Edits to a Minibinder against a CheY-like Chemotaxis Protein from Geobacteraceae

The target is a CheY-like chemotaxis protein from Geobacteraceae, possibly one domain of a longer protein: MKQHHILLVEDHPDDEFLTLHAFRKHDITNVSVMREVKQAFDLLLGEGDGQGARFPDLIILDLRLPKIDGFEFLETIRSDQRTQQIPVVILSSSRQEKDLERCQQLGVEAFITKPLDPDKILIIKQILKQQLPHS

The starting design is a minibinder of 93 residues: PSYVDPYGNLRFEYVDEDGNPLYVLIRRPDEPDERGRPRYTIAIADDKTDAQIKVTVSEDDLPRVVDALLRALGRGRAIEELRRVLREWLRRQ

Here is the predicted structure of the unmutated complex.
């Protein structure tokens, strides 16, 4: 039986390192990492030869990356019928009220602050249980 | 054991006598400090304590901060090995 597939959008290797370690420790290993929004768009929205690929069961998104506009990414996937239902969890270093409001308007499943502790991993696992595996 | 990953970061792994792993990543961010000197980010995942630590320091502070973090985690036996590989890695930065 295949694990659920997670797409992690994160461009700092240190944060990737800590996040993947936390996931692996809790048996979450089917994770694809995208460091660029364009590459994530190409995978999900597939112009050219990428279409037909299976969508992830969950997207984990860091909003405040130096080179990635996380809100633009989130708005784009919510505007396309193919991707608008994919659950999204925000993983952020800080918790700002205006970010929370905007994420709620865009249908985010959870807003989680770093670092990932066991309670936060449990939230992610509960969201995954609501999804059918795509890979 | 230690190695340099495909992105140029130093990775260091250590297992104590009880089998508890320690994982360390050290990276040089692109942006320097206020005086134009290199900075380094230290990321630690410690399976003995379940601690995850991330801190960014100037190059002048890097060896002392690494030592202090490992001592605070009770990982003093890893310090000499990490110092050796860190010194070599820094020469290449």
């Amino acid at each position: 039986m295949k694990q659920h597939h997670i797409l992690l959008v994160e461009d700092h290797p240190d944060d990737e390192f800590l996040t993947l370690h936390a996931f692996r420790k809790h048996d979450i290993t089917n994770v694809s990492v995208m460091r660029e929004v364009k590459q994530a768009f190409d995978l999900l929205l597939g112009e050219g030869d990428g279409q037909g690929a299976r969508f992830p069961d969950l997207i984990i998104l860091d909003l405040r990356l130096p080179k990635i506009d996380g809100f633009e990414f989130l708005e784009t996937i919510r505007s396309d019928q193919r991707t608008q239902q994919i659950p999204v969890v925000i993983l952020s270093s800080s918790r700002q009220e205006k970010d929370l409001e905007r994420c709620q308007q865009l249908g985010v499943e959870a807003f989680i602050t770093k670092p990932l502790d066991p309670d936060k991993i449990l939230i992610i696992k509960q969201i995954l249980k609501q999804q059918l595996p795509h890979s | 054991p230690s190695y340099v990953d495909p992105y140029g970061n130093l990775r260091f792994e250590y297992v104590d006598e009880d089998g508890n792993p320690l994982y360390v990543l050290i990276r040089r961010p692109d942006e320097p400090d206020e005086r134009g000197r290199p900075r380094y980010t230290i990321a630690i995942a410690d399976d003995k304590t379940d601690a995850q630590i991330k801190v960014t320091v100037s190059e002048d502070d890097l060896p002392r901060v690494v030592d202090a973090l490992l001592r605070a985690l009770g990982r003093g036996r890893a310090i000499e090995e990490l110092r050796r590989v860190l010194r070599e890695w820094l020469r290449r930065q």

All structures and outcomes described here are computed, not measured, so real binding may differ from what the models predict.

The first variant carries the edits Q52M and K54L, both on strand 4 of the binder. In the starting design, Q52 lies against the target's L18 and its side chain hydrogen-bonds to that residue's backbone, while K54 sits against D14 and forms salt bridges with D14 and D15. Together the edits are expected to hurt badly, and the starting design remains the best so far. The model no longer settles on a way for the two proteins to meet. A likely reason is that methionine and leucine are both nonpolar, so neither can replace the hydrogen bond or the charge pairing.

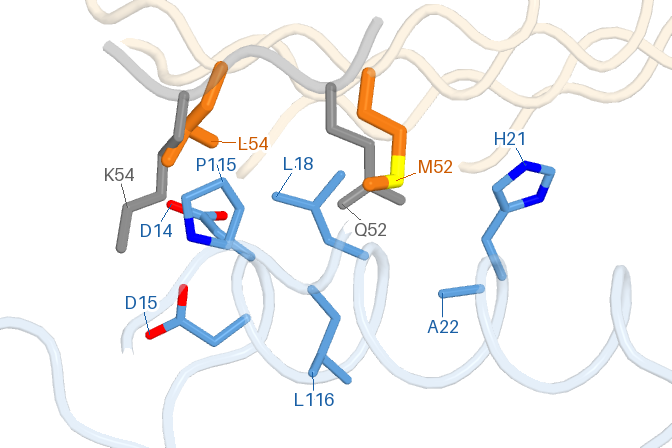
Close-up of Q52M and K54L near the target's D14, D15, L18 and P115, with old side chains in gray, new ones in orange and the target's residues in blue. Here and below, any dashes link polar atoms that lie close in one sampled model; the discussion ignores those that don't recur across predictions.

The next variant, again built on the starting design, combines R27Q on strand 2 with D47N in a loop. R27 rests on the target's P13 and forms a salt bridge with D14. D47 hydrogen-bonds to H21 and forms a salt bridge with K25. This pair, too, is expected to hurt badly, and neither edit is kept. No dependable binding pose is predicted, so the new contacts can't be read. Both edits swap a charged side chain for a neutral one opposite a target residue of opposite charge, which probably weakens the attraction at two places at once.

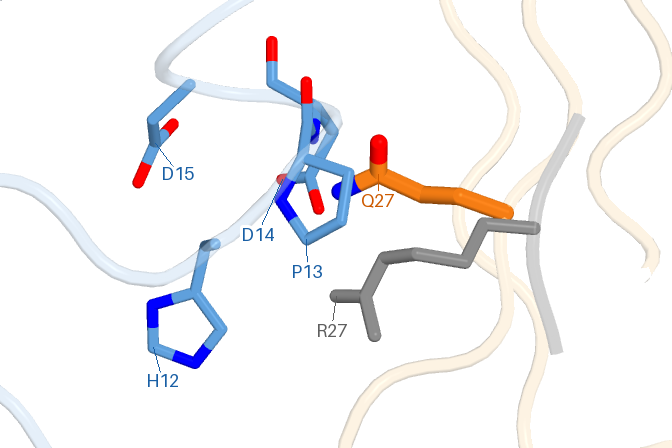
Close-up of R27Q near the target's P13, D14 and D15, with the variant laid onto the earlier design's pose.

Y7E and T41S come next. Y7, in a loop near the start of the binder, lies against the target's R35 and hydrogen-bonds to it; T41, on strand 3, sits against D14. The two edits are expected to help, and both are carried forward. E7 now forms a salt bridge with R35, and S41 hydrogen-bonds to D14. Nearby, A43 reaches D14 and D47 lies against K25, while L25 loses its contact with D14 and K54 keeps its salt bridge with D15 only. The gain may come partly from placing a negative charge opposite R35, though the variant doesn't separate the two edits.

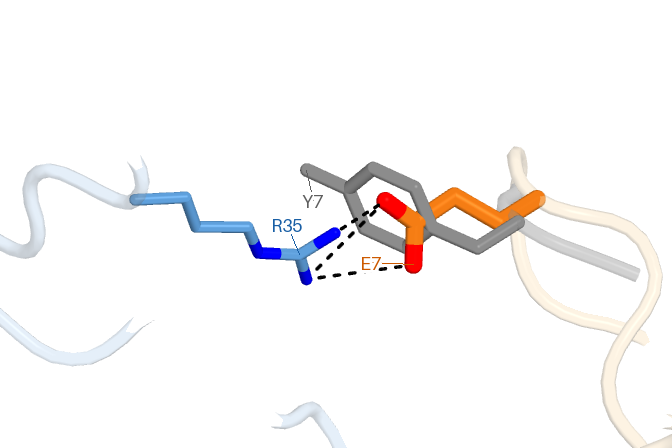
Close-up of Y7E beside the target's R35.

On this new best design, the following variant makes R11L on strand 1 and A45K on strand 3. R11 touches the target's F17 only lightly, and A45 lies against H21. The combination is expected to hurt a great deal, so R11 and A45 stay. The predicted pose is lost. Lysine is much larger than alanine and brings a positive charge to a spot that held a small, neutral side chain, which may be part of the trouble.

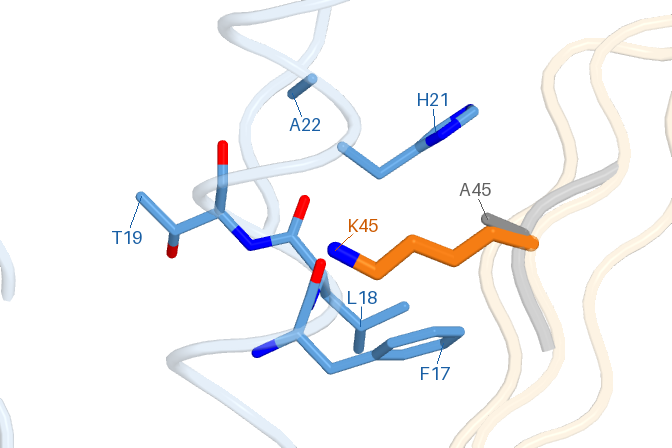
Close-up of A45K near the target's F17, L18, H21 and A22, with the variant laid onto the earlier design's pose.

Three edits are then made together: L25Q on strand 2, and S41T and I44T on strand 3. L25 rests on the target's F17, S41 hydrogen-bonds to D14, and I44 has slight contact with F17 and L18. The expected effect is to hurt badly, and the best design so far is unchanged. Again the model finds no arrangement it trusts. Threonine occupied position 41 in the starting design, so it is not ruled out there by itself. Glutamine at 25 looks a more likely problem, since it sets a polar side chain against the aromatic F17.

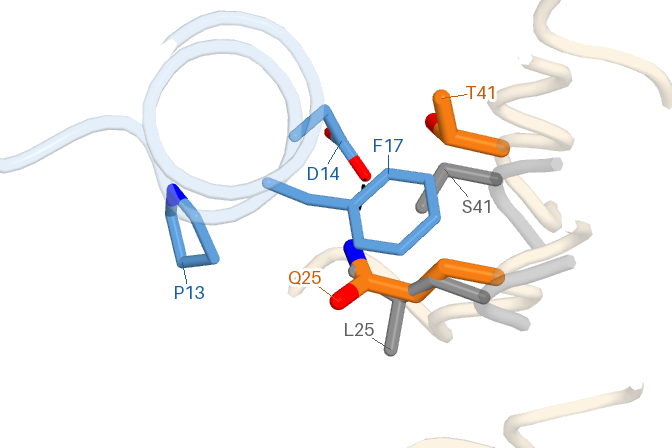
Close-up of L25Q and S41T near the target's P13, D14 and F17.

The next variant joins L25M, A45V and D50E. L25 lies against the target's F17, A45 against H21, and D50, on strand 4, forms a salt bridge with K25. These edits are expected to hurt badly, and none is kept. This time a pose can be read. M25 touches P13, D14 and F17, and V45 touches F17, L18 and H21, so both gain contacts. But E50 has only slight contact with K25, D47 loses its salt bridge with that same lysine, and A43 no longer reaches D14 or L18. The added nonpolar contact apparently doesn't make up for the weaker charge pairing with K25.

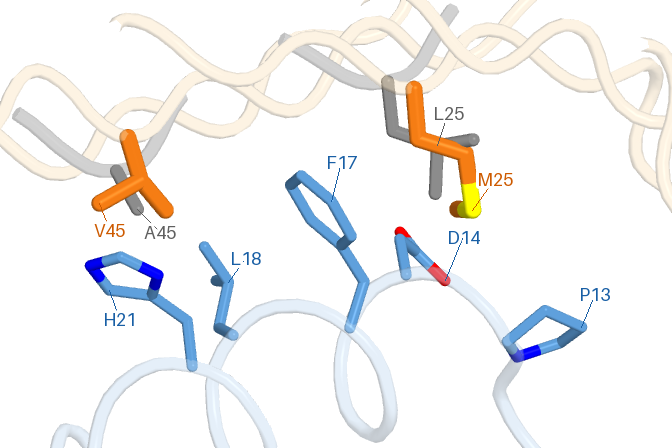
Close-up of L25M and A45V near the target's P13, D14, F17, L18 and H21.

R11V and Q52F make up the following variant. R11 still has only light contact with the target's F17; Q52 lies against L18 and hydrogen-bonds to its backbone. The pair is expected to hurt badly, leaving the best design so far in place. No trustworthy pose remains. Phenylalanine is bulky and has no polar group in its side chain, so it can't supply the hydrogen bond that glutamine makes.

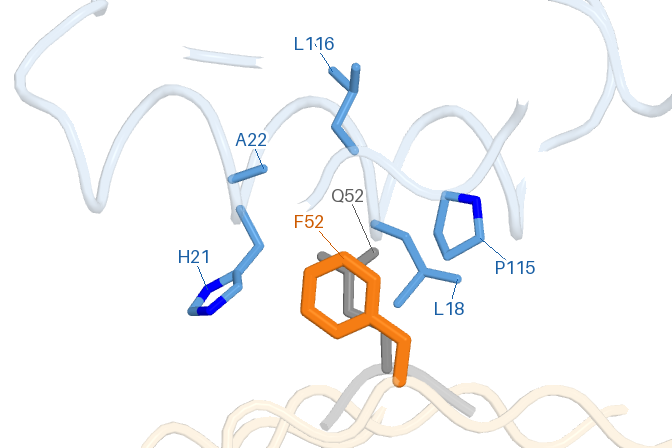
Close-up of Q52F near the target's L18, H21, A22, P115 and L116.

D61E and R87E lie on the binder's two helices, at positions with no steady contact with the target. They are expected to help, and both are carried forward. E61 and E87 still don't touch the target, but contacts shift elsewhere: Y23 hydrogen-bonds to R24, while D47 trades its hydrogen bond to H21 and its salt bridge with K25 for a salt bridge with R24 and a hydrogen bond from its own backbone to K25. The contacts don't show how such distant edits produce the benefit.

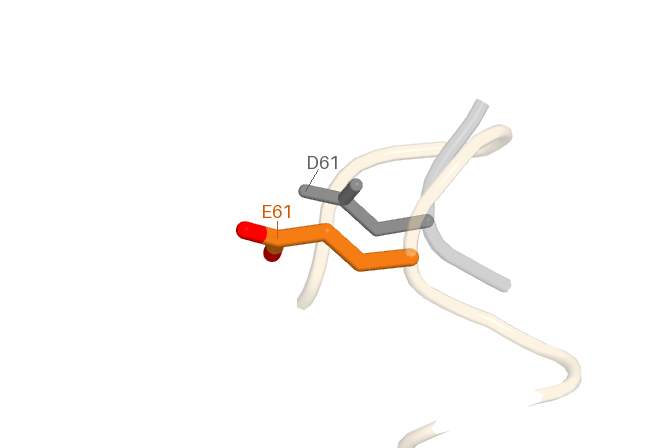
Close-up of D61E, with no target residue close enough to be drawn.

Built on that design, the next variant carries R27K and A43K. R27 rests on the target's P13 and pairs with D14, and A43 lies against D14, F17 and L18. The edits are expected to hurt badly, and R27 and A43 are retained. The predicted pose breaks down. R27K keeps the positive charge, so loss of charge is not the explanation here; a long, charged lysine in place of the small A43, against F17 and L18, is a plausible one.

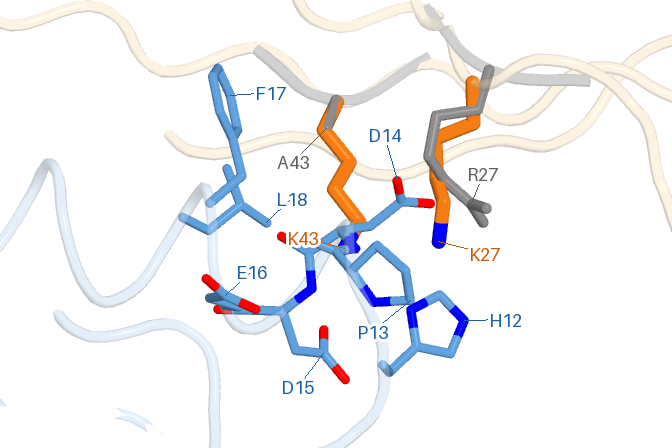
Close-up of A43K and R27K near the target's P13, D14, F17 and L18, with the variant laid onto the earlier design's pose.

E7K, R11E and I53L follow. E7 forms a salt bridge with the target's R35, while R11 has slight contact with F17, as I53 on strand 4 does with L18. Taken together, they are expected to make almost no difference, and the best design so far stands. K7 now places a positive charge close to R35, E11 and L53 keep their slight contacts, and Y23 and D47 lose their contacts with R24. Like charges at position 7 should be unfavorable, so another edit may offset that cost, but this variant can't show which.

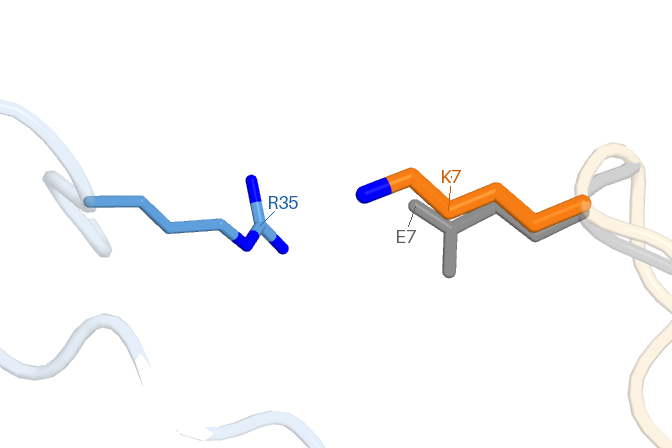
Close-up of E7K beside the target's R35.

The next variant makes R11E, P29L and A45S. R11 touches the target's F17 lightly, P29 sits in a loop without steady target contact, and A45 lies against H21. The three are expected to help, and all are carried forward. E11 and S45 keep the contacts of the residues they replace, and L29 still has none. Y23 loses its hydrogen bond to R24, and Q52 loses its contacts with P115 and the backbone of L116. Nothing in these contacts explains the improvement, and the three edits can't be told apart.

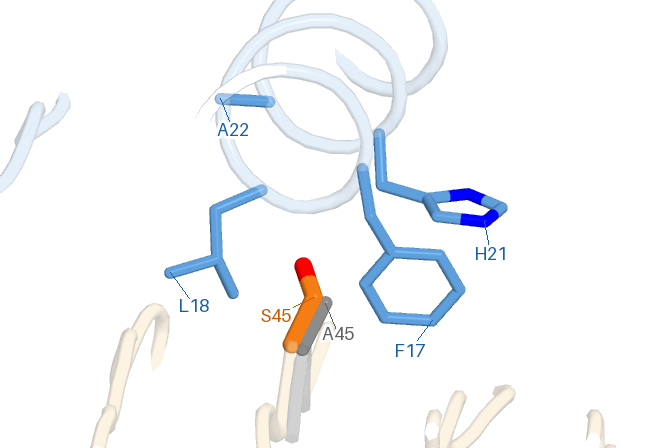
Close-up of A45S near the target's F17, L18, H21 and A22.

I44L, S45L and D47Y are tried next. I44 has slight contact with the target's L18, and S45 lies against H21. D47 forms a salt bridge with R24, rests on K25 and hydrogen-bonds to it through its own backbone. The variant is expected to hurt badly, and its edits are dropped. L44 and L45 keep the same contacts, while the side chain of Y47 hydrogen-bonds to the backbones of H21 and K25. Even so, the salt bridge with R24 is gone, and Q52 loses its hydrogen bond to L18. Tyrosine is not negatively charged, which likely matters beside R24 and K25.

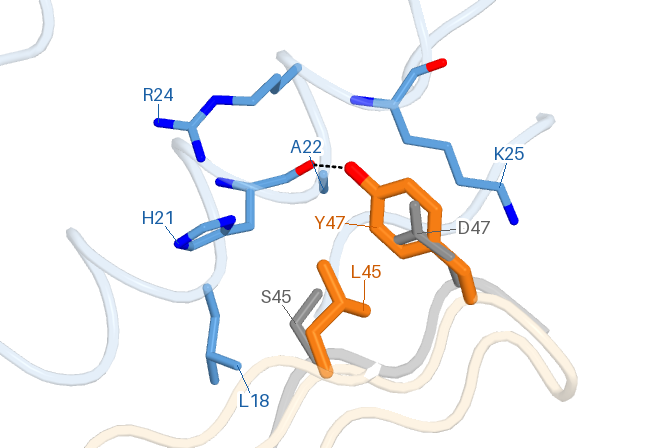
Close-up of D47Y and S45L near the target's L18, H21, R24 and K25.

Another variant brings together Y23W, D50Y and Q52M. Y23, on strand 2, lies against the target's F17, H21 and R24. D50 pairs with K25 and rests on P118, and Q52 has its contact and hydrogen bond at L18. The edits are expected to hurt badly, so the best design so far keeps its place. W23 touches the same three residues as before, Y50 lies against K25 and P118, and M52 spreads over L18, A22 and P115. Contact is therefore plentiful, but the salt bridge with K25 and the hydrogen bond to L18 are both missing, a probable cause of the loss.

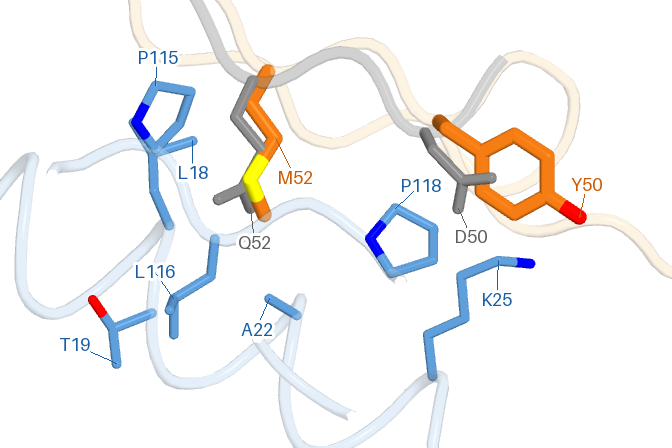
Close-up of Q52M and D50Y near the target's L18, A22, K25, P115 and P118.

D50V and Q52I alter two of those positions again. As before, D50 pairs with the target's K25 and touches P118, and Q52 holds on to L18. The edits are expected to hurt badly, and neither is adopted. No reliable pose is predicted. Valine and isoleucine are nonpolar, so the charge facing K25 and the side-chain hydrogen bond to L18 are likely lost together.

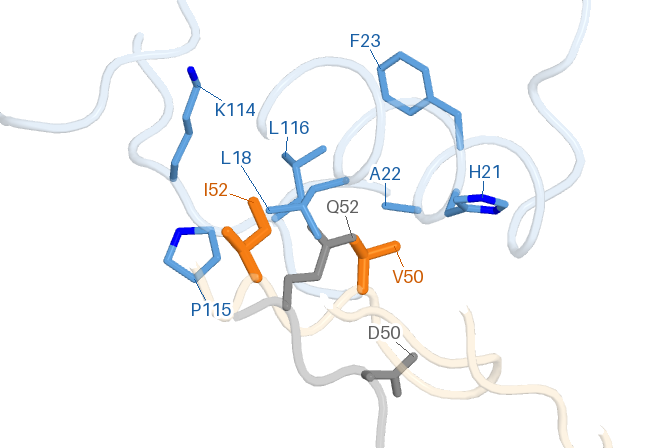
Close-up of Q52I and D50V near the target's L18, A22, K114, P115 and L116, with the variant laid onto the earlier design's pose.

L25R and D47G form the next pair. L25 rests on the target's F17; D47 pairs with R24, lies against K25 and hydrogen-bonds to it through its backbone. The result is expected to hurt badly, and both original residues stay. R25 keeps contact with F17 and hydrogen-bonds to the backbone of P13, but its positive charge comes close to R35. G47 retains only the backbone hydrogen bond to K25, and S45 loses H21. Both edits appear to worsen the match of charges, one by adding a positive charge and the other by removing a negative one.

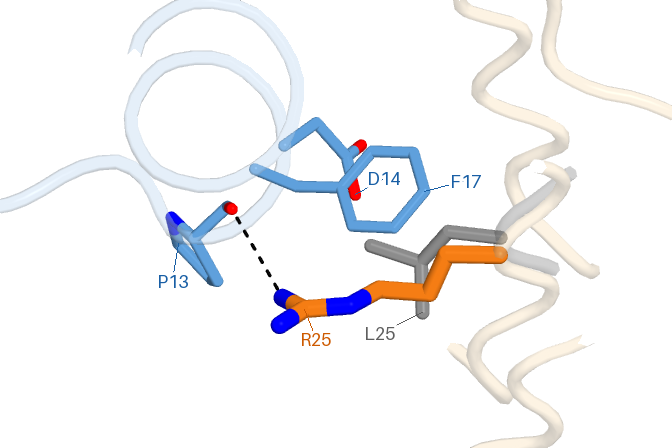
Close-up of L25R near the target's P13, D14 and F17.

The variant with S41R and I44G changes strand 3. S41 hydrogen-bonds to the target's D14, and I44 touches L18 slightly. These edits are expected to hurt badly and are not carried forward. R41 does form a salt bridge with D14, and G44 keeps a slight contact with L18. But A43 loses F17, S45 loses H21, and K54 shifts from D14 to L18. Arginine is far larger than serine, and its bulk may disturb these neighbors, though I44G could contribute as well.

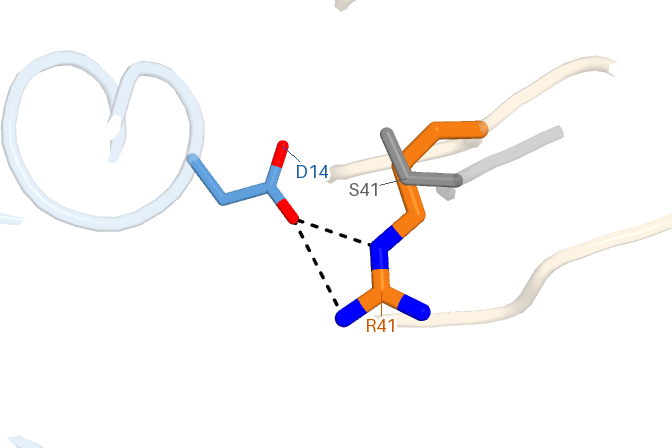
Close-up of S41R beside the target's D14.

E11R and S45A restore the starting residues at two positions, and V65A is added on helix 1. E11 has light contact with the target's F17, S45 lies against H21, and V65 has no steady target contact. The variant is expected to hurt, though not as severely as many others, and the best design so far is kept. R11 and A45 retain the earlier contacts, and Q52 even gains a hydrogen bond to the backbone of L116. The contacts don't account for the loss. It is consistent with E11, S45 or both being useful, but V65A clouds the comparison.

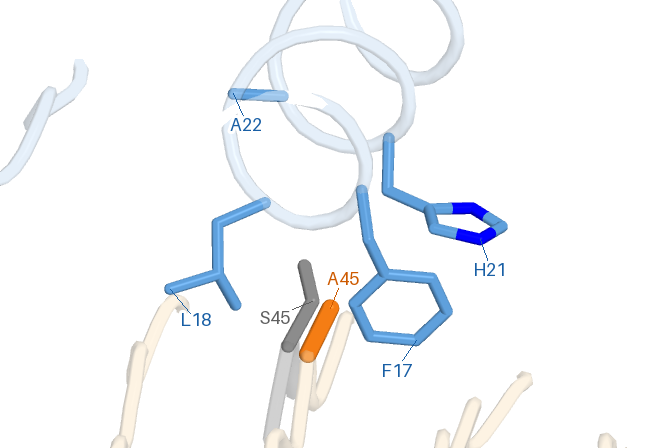
Close-up of S45A near the target's F17, L18, H21 and A22.

L25E, Q52Y and K54E are made together. L25 rests on the target's F17, Q52 lies against L18 and hydrogen-bonds to its backbone, and K54 sits against D14 and pairs with D15. They are expected to hurt badly, and all three original residues remain. The model again gives no pose to rely on. Glutamate at 54 would face D14 and D15 with a charge of the same sign, a likely source of repulsion.

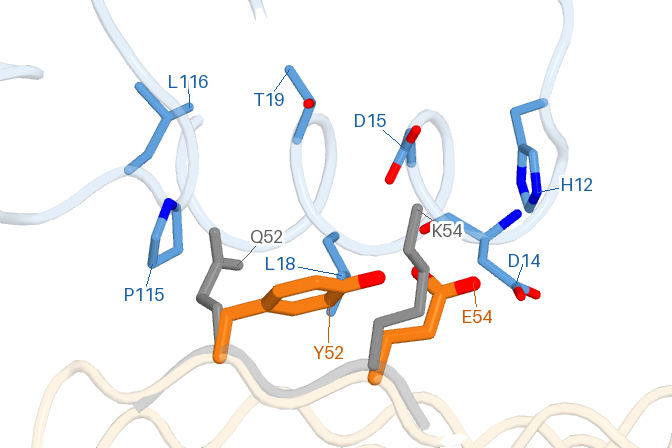
Close-up of Q52Y and K54E near the target's D14, D15, L18, P115 and L116, with the variant laid onto the earlier design's pose.

The best design overall is the one reached with R11E, P29L and A45S, which also carries Y7E, T41S, D61E and R87E. It is expected to bind far better than the starting design, and its predicted pose is a confident one: PSYVDPEGNLEFEYVDEDGNPLYVLIRRLDEPDERGRPRYSIAISDDKTDAQIKVTVSEDELPRVVDALLRALGRGRAIEELRRVLEEWLRRQ

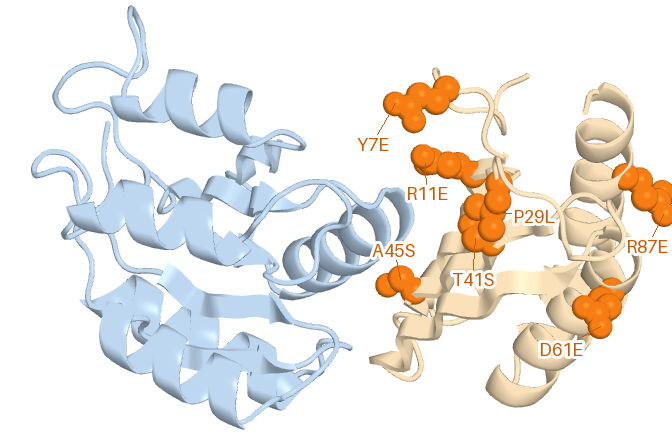
The whole final complex, with the target in pale blue, the binder in pale orange and the side chains that differ from the start as orange spheres.

Taken together, the predictions favor a binder whose charges mirror those of the target. Acidic side chains suit positions 47 and 50, facing R24 and K25, and glutamate suits position 7, facing R35. Basic side chains suit positions 27 and 54, facing D14 and D15. Between these charged areas, the predictions favor leucine at 25 and tyrosine at 23 against F17, with small residues at 41, 43 and 45: serine, alanine and serine. At position 52, glutamine is favored for its side-chain hydrogen bond to the backbone of L18; methionine, phenylalanine, isoleucine and tyrosine all appear only in variants expected to hurt badly.

What to avoid follows from the same pattern: neutral or like-charged residues where a salt bridge stands, polar or charged residues at 25, and large ones at 41, 43 and 45. Extra contact is not enough if it costs a salt bridge or a hydrogen bond. Most of these lessons rest on edits made in groups, so the share of any single residue remains uncertain. The benefit of the edits away from the interface is also unexplained by the contacts.